Ranking minibinder variants against the UPF0225 protein Deipe_3086

A phenylalanine in a loop, with a lysine beside it and two prolines nearby, is the most distinctive residue at this site on the bacterial UPF0225 protein Deipe_3086. The design facing it is a helical minibinder of 94 residues. Every structure and binding outcome described here is computed, not measured.

Target sequence: MRARRLNGYHKMMPTPDDYPAFKPCRCGSSRSYQACCQPYLQGRLPAPTAEALMRSRYTAYTLKLEGYLLATWHPGTRPERLDLQHDETRWQGLTVKNAEAGRESDARGRVEFVARYVNRGERSTVHEKSNFAKEDGRWFYVDGVMLS

Starting binder: NDKEIKKLFKKYKPPFLALMKKLLKLLEKGFFQKFLKEAKEEKGEEDDEVASIQLIISFLNFAKELPKSDENDELIFKQFIQLMSEIRERAARQ

Modelled complex:
């Protein structure tokens, strides 16, 4: 099928390996991508805590890794699709403000964060307190409350 | 491309590892951090030269944190090639 060439688009589907392993993780943890989010985005390891999952999901947004976002979304709240290919948001950084529970031994967790972005030339932020639940040994994003 | 990188690594492994040892020693002594500070003061935080120095520091910290093994030495080499490509692209901008 030659649509790939006309489309360039199909050929350029994002992967967790498109961002260099040595660069600082986009989640702002100060660790390299390989030491931080990359193993989770690659599916090699499950995120061990609610905060690790939240950071990996932010990184997935910056890399437009739709499959990872849907796979880590709680089935009861998961949207049908995200259409990140048409999302013009350019994420500028993440600050994790607080984590309530969400440790490896916990079944639930909450993570408060601020994510900065630019969309259509306008800078803005997402300030959210996100809820996470662990089911069958794996953390899932459930929902969140936007904070002002 | 991975096949080509493996061939280059096998060919250049000894001088590459020697280079990495020298660069990691310079990182430990604070050379790159001092250079970064001076470049930021002269050119501003968003200058391409400043960005290139930051990439070098990120790369060296990445290499420093990996356990010693042949597999990791090859991974470091692959990332070094990518680092050089990004620096070269920045230098080519007007």
């Amino acid at each position: 099928m030659r649509a790939r060439r006309l489309n360039g688009y199909h050929k350029m589907m994002p992967t967790p390996d498109d961002y260099p392993a040595f660069k600082p993780c986009r989640c702002g943890s100060s660790r390299s991508y390989q030491a931080c989010c990359q193993p989770y985005l690659q599916g090699r390891l499950p995120a061990p805590t609610a905060e690790a999952l939240m950071r990996s999901r932010y990184t997935a947004y910056t890399l437009k890794l739709e499959g990872y976002l849907l796979a880590t979304w709680h089935p009861g709240t998961r949207p049908e699709r995200l259409d990140l290919q048409h999302d013009e948001t350019r994420w500028q950084g993440l600050t994790v403000k607080n984590a309530e529970a969400g440790r490896e031994s916990d079944a639930r967790g909450r993570v408060e964060f601020v994510a900065r972005y630019v969309n259509r030339g306008e800078r803005s932020t997402v300030h959210e307190k996100s809820n996470f639940a662990k089911e069958d040994g794996r953390w899932f994003y459930v929902d969140g409350v936007m904070l002002s | 491309n991975d096949k080509e990188i493996k061939k280059l690594f096998k060919k250049y492994k000894p001088p590459f590892l020697a280079l990495m040892k020298k660069l990691l020693k310079l990182l430990e002594k604070g050379f790159f951090q001092k250079f970064l500070k001076e470049a930021k003061e002269e050119k501003g935080e968003e200058d391409d030269e400043v960005a290139s120095i930051q990439l070098i520091i990120s790369f060296l910290n990445f290499a420093k944190e990996l356990p010693k093994s042949d597999e990791n030495d090859e991974l470091i080499f692959k990332q070094f090639i990518q680092l050089m490509s990004e620096i070269r692209e920045r230098a080519a901008r007007q």

The site consists of the target loop Pro20, Ala21, Phe22, Lys23 and Pro24, along with Ser32 and the helical residue Gln34. The starting binder meets it with Leu55, Ser58, Phe59 and Phe62 from helix 3, and Gln79, Gln82, Leu83 and Glu86 from helix 4. Each mutant is made from and compared with the template, meaning the best design so far.

L55D, in binder helix 3, raises predicted affinity. Leu55 rests against target Phe22 and Lys23, whereas Asp55 keeps the Phe22 contact and forms a salt bridge with the lysine. Binder Arg90 also ends up near Lys23, bringing two positive charges together, but the new bridge apparently outweighs any repulsion. This mutant becomes the template.

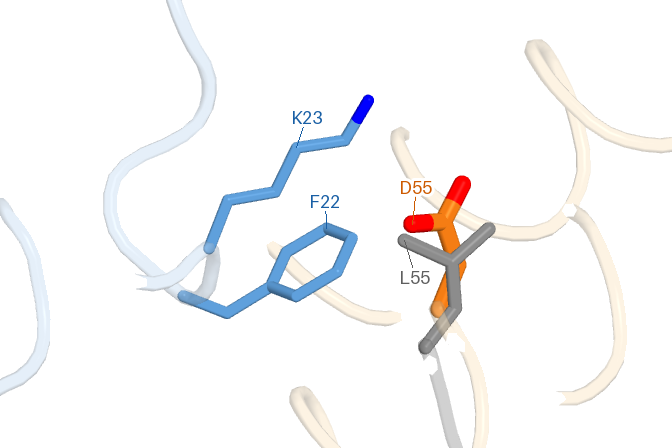
L55D beside target Phe22 and Lys23, with the old side chain in gray, the new one in orange and target residues in blue. Only one of the repeated predictions is pictured each time, with dashes for its possible hydrogen bonds; the text goes by what most predictions agree on, which may be fewer bonds.

With F59W, one turn along the same helix, predicted affinity falls sharply. Binder Phe59 lies against target Phe22, but the mutant cannot be placed reliably on the target, so its contacts are unknown. Tryptophan is still aromatic, and its larger ring system may simply not fit.

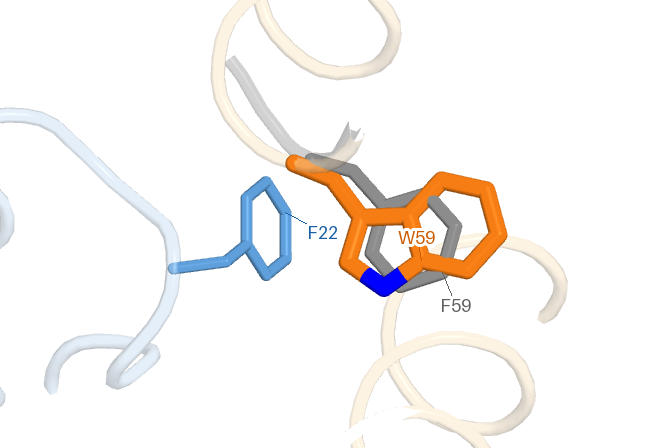
F59W laid onto the template's pose, with target Phe22.

D55A also brings a steep fall in predicted affinity. Alanine has neither the charge to pair with target Lys23 nor much side chain to offer Phe22, and no dependable binding pose emerges. Giving up both roles of the aspartate is the likely cause, and Asp55 stays.

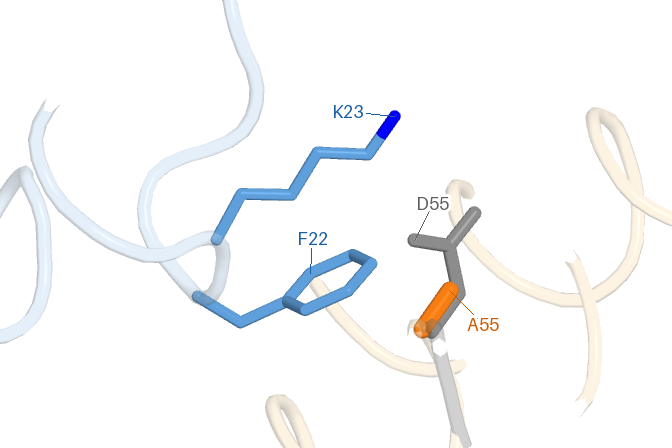
D55A superimposed on the template's pose, next to target Phe22 and Lys23.

Predicted affinity falls a long way with F59E. The aromatic contact with target Phe22 is traded for a carboxylate, which is costly to bury, and the binding geometry again becomes uncertain. Taken with the tryptophan result, this suggests that binder position 59 needs a nonpolar side chain of a particular size.

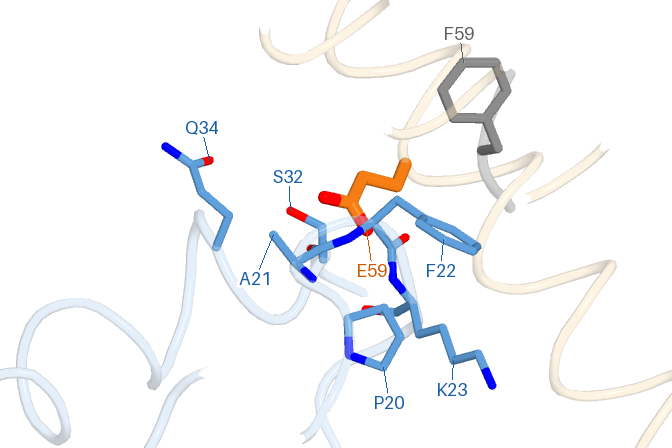
F59E overlaid on the template's pose, with target Pro20 through Lys23, Ser32 and Gln34.

In helix 4, Q79F lowers predicted affinity. Binder Gln79 touches target Ala21 and Phe22 and hydrogen bonds to the backbone of both, while Phe79 only leans on Phe22. Helix 3 contacts change too: binder Asp55 and Ser58 stop packing against Phe22, and Ser58 instead bonds to its backbone and touches target Lys23 and Pro24. Those gains seem too small to replace what the glutamine provides.

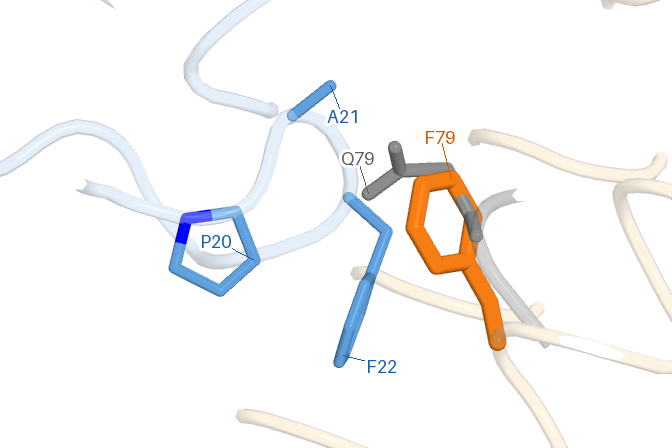
Q79F with target Pro20, Ala21 and Phe22.

S58Q, in helix 3, makes predicted affinity fall as well. In the template, Ser58 contacts target Phe22, and the longer glutamine also reaches Pro24. Binder Phe62 gains a contact with target Ser32 and binder Leu75 one with target Gln34, while the salt bridge from binder Glu86 to target Lys23 disappears. These mixed changes offer no clear cause, but they show that added contacts need not improve a design.

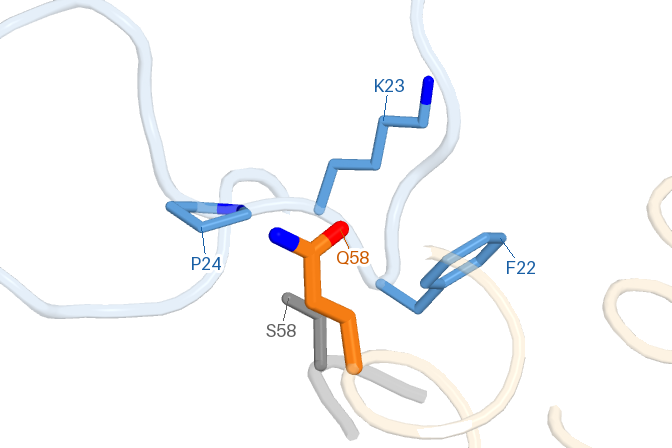
S58Q alongside target Phe22, Lys23 and Pro24.

For L66I, in a binder loop, predicted affinity falls. Leu66 only grazes target Gln34, and isoleucine makes no consistent contact with the target. So faint a contact hardly explains the result, though isoleucine branches closer to the backbone and might suit the loop less well.

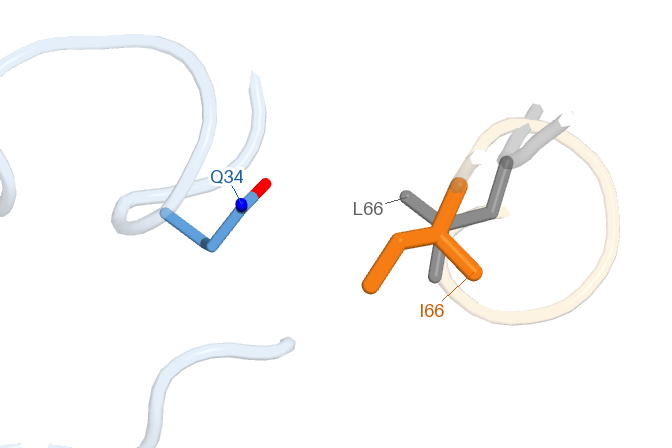
L66I near target Gln34.

L83Y sends predicted affinity far below the template's. Both side chains at this helix 4 position contact target Phe22, but with tyrosine other interactions give way. Binder Asp55 loses its contact with Phe22, Gln79 its hydrogen bond to that residue's backbone, and Gln82 its contact with target Pro20. The bulkier ring probably disturbs how the whole target loop sits.

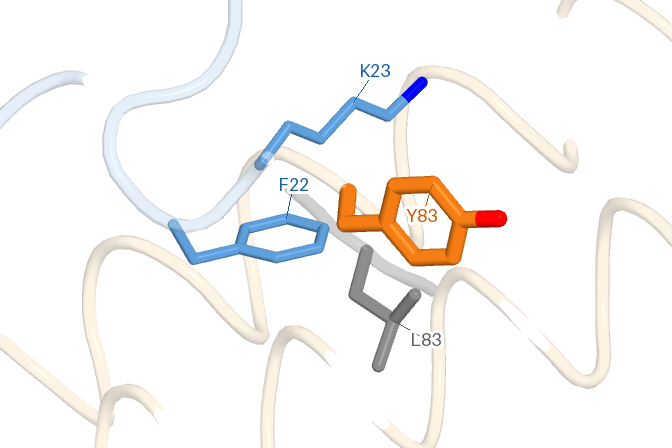
L83Y with target Phe22 and Lys23.

Predicted affinity rises with E86L, further along helix 4. Binder Glu86 forms a salt bridge with target Lys23, whereas Leu86 merely brushes target Pro20 and Phe22, so the contacts alone would not suggest a gain. Perhaps a second acid adds little once Asp55 pairs with the lysine, and a nonpolar, helix-favoring residue serves better beside the two rings. Leu86 joins Asp55 in the template.

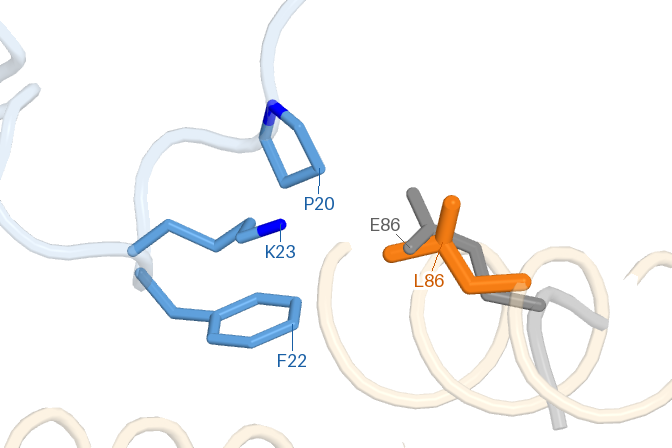
E86L with target Pro20, Phe22 and Lys23.

L83M leaves predicted affinity about the same. Methionine sits against target Phe22 just as leucine does. Being flexible, nonpolar and similar in volume, it can presumably fit where tyrosine is disruptive. The template keeps Leu83.

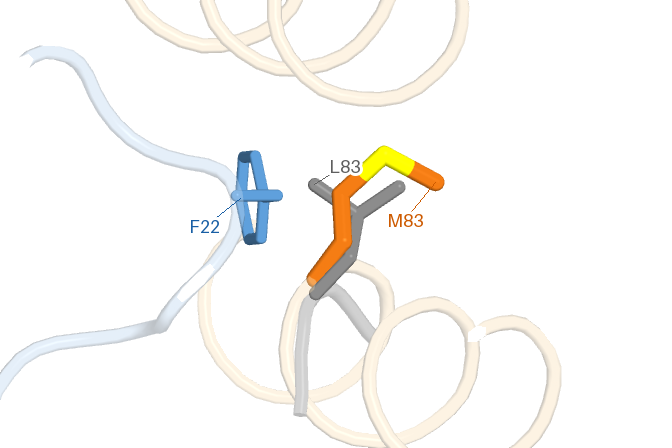
L83M next to target Phe22.

A91R, near the end of helix 4, makes no appreciable difference to predicted affinity. Neither alanine nor arginine has a lasting contact with the target, which fits a position outside the interface. The mutation is not carried forward.

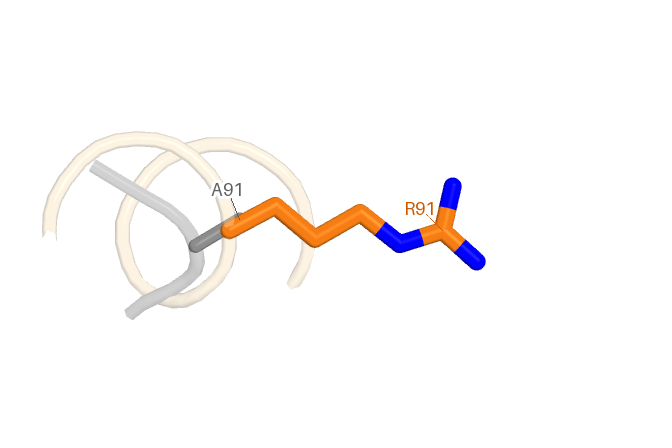
A91R, with no target residue close enough to be drawn.

With L86N, predicted affinity falls. Asparagine skims target Pro20 and Phe22 much as the binder's leucine does, so the contacts do not separate them. It is more polar and a poorer helix former, and either property could matter. Leucine thus ranks above both polar residues tried here and is retained.

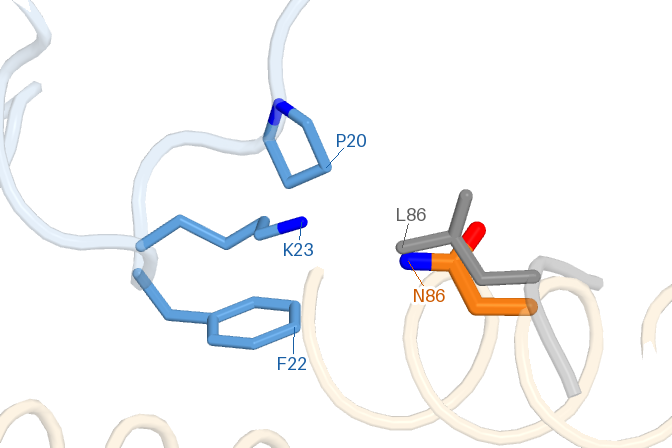
L86N beside target Pro20, Phe22 and Lys23.

Back in the binder loop, L66Y lowers predicted affinity. Tyrosine turns a glancing contact with target Gln34 into a hydrogen bond, so the reason for the loss is not evident. A bond at the edge of an interface competes with water and may be worth little. Since isoleucine also fares worse, leucine may best suit the shape of this loop.

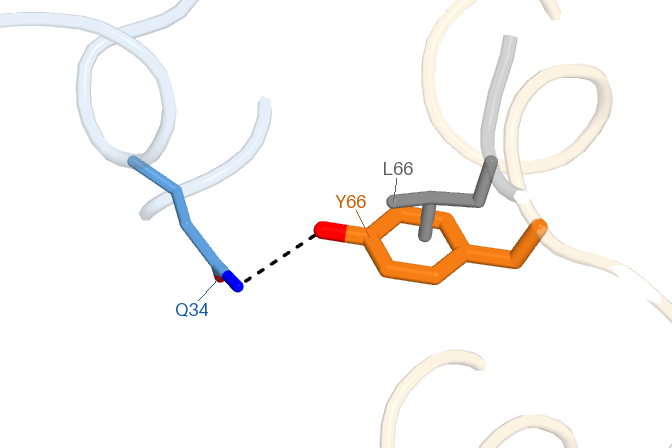
L66Y with target Gln34.

Q79W causes a large fall in predicted affinity, and the mutant has no trustworthy placement on the target. Tryptophan is far bulkier than glutamine and lacks its amide. It probably cannot reproduce the hydrogen bonds to the backbone of target Ala21 and Phe22, and it may crowd them as well.

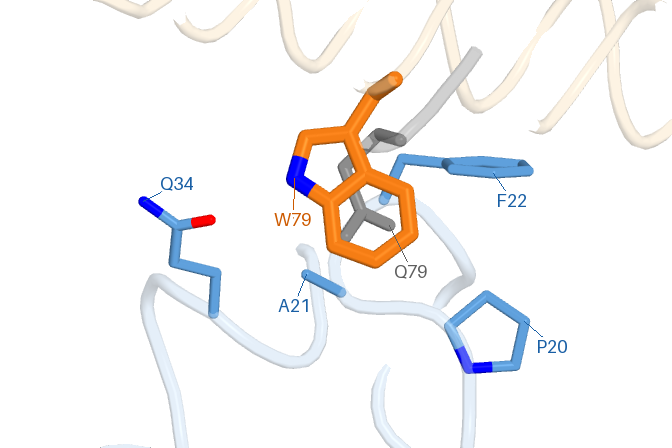
Q79W laid onto the template's pose, with target Pro20, Ala21, Phe22 and Gln34.

With Q82I, in helix 4, predicted affinity rises. Both side chains rest on target Pro20, so the partner is unchanged. The likely advantage is that isoleucine offers a fully hydrocarbon surface to the nonpolar proline ring, where glutamine brings a polar amide. Ile82 is carried into the template.

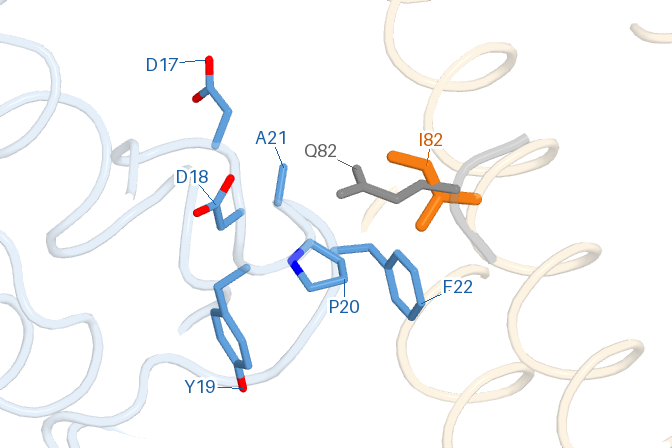
Q82I with the target stretch from Asp17 to Phe22, including Pro20.

Predicted affinity falls heavily with Q79L. Leucine still touches target Ala21 and Phe22, but its side chain cannot hydrogen bond to their backbone, and binder Asp55 also loses its contact with Phe22. Because leucine is close to glutamine in size, bulk alone is an unlikely explanation. All three replacements at position 79 lack the amide, which points to its hydrogen bonds as the important feature.

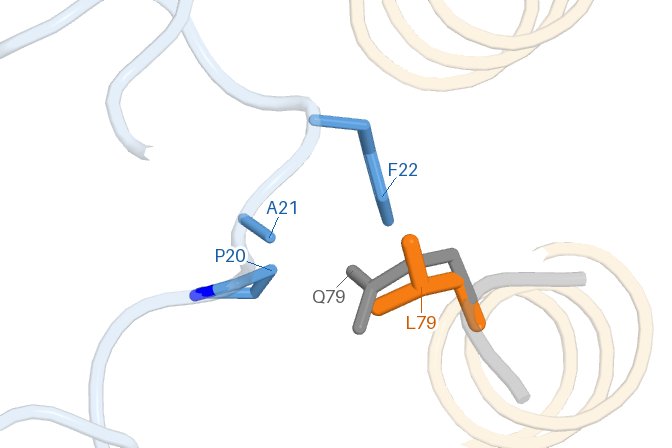
Q79L beside target Pro20, Ala21 and Phe22.

The best design overall is L55D/Q82I/E86L, whose predicted affinity is far above that of the starting binder and whose interface is modelled with confidence.

Final binder: NDKEIKKLFKKYKPPFLALMKKLLKLLEKGFFQKFLKEAKEEKGEEDDEVASIQDIISFLNFAKELPKSDENDELIFKQFIILMSLIRERAARQ

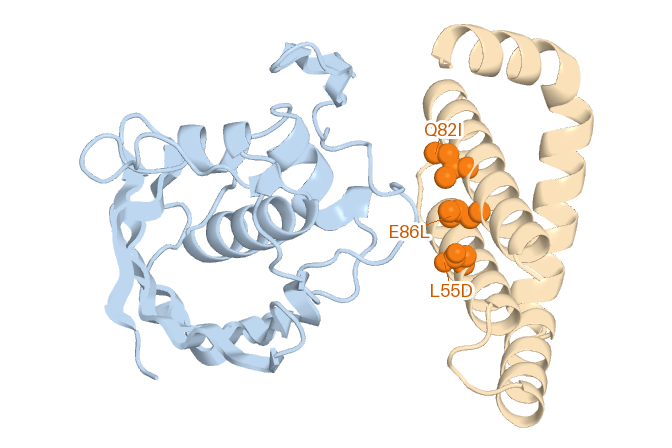
The whole final complex, with the target in pale blue, the binder in pale orange and the L55D/Q82I/E86L side chains as orange spheres.

For this target, the predictions favor a binder that fits closely around Phe22 and satisfies the polar groups beside it. Binder Phe59 and a medium-sized nonpolar residue at 83, leucine or methionine, provide packing. Ser58 is preferred to the longer glutamine, and Phe62, never varied here, spans target Ala21, Phe22 and Gln34. The key polar residues appear to be binder Gln79, which bonds to the target loop's backbone, and Asp55, which pairs with target Lys23. Binder Arg90 remains near that lysine, with an untested effect. Toward target Pro20, nonpolar side chains do best, namely isoleucine at 82 and leucine at 86.

The predictions argue against larger rings at binder positions 59 and 83, an acid at 59, trimming 55 to alanine, and exchanging Leu66 for isoleucine or tyrosine. They also consistently disfavor a hydrophobic replacement for Gln79, where the target's backbone appears to need a hydrogen-bonding partner.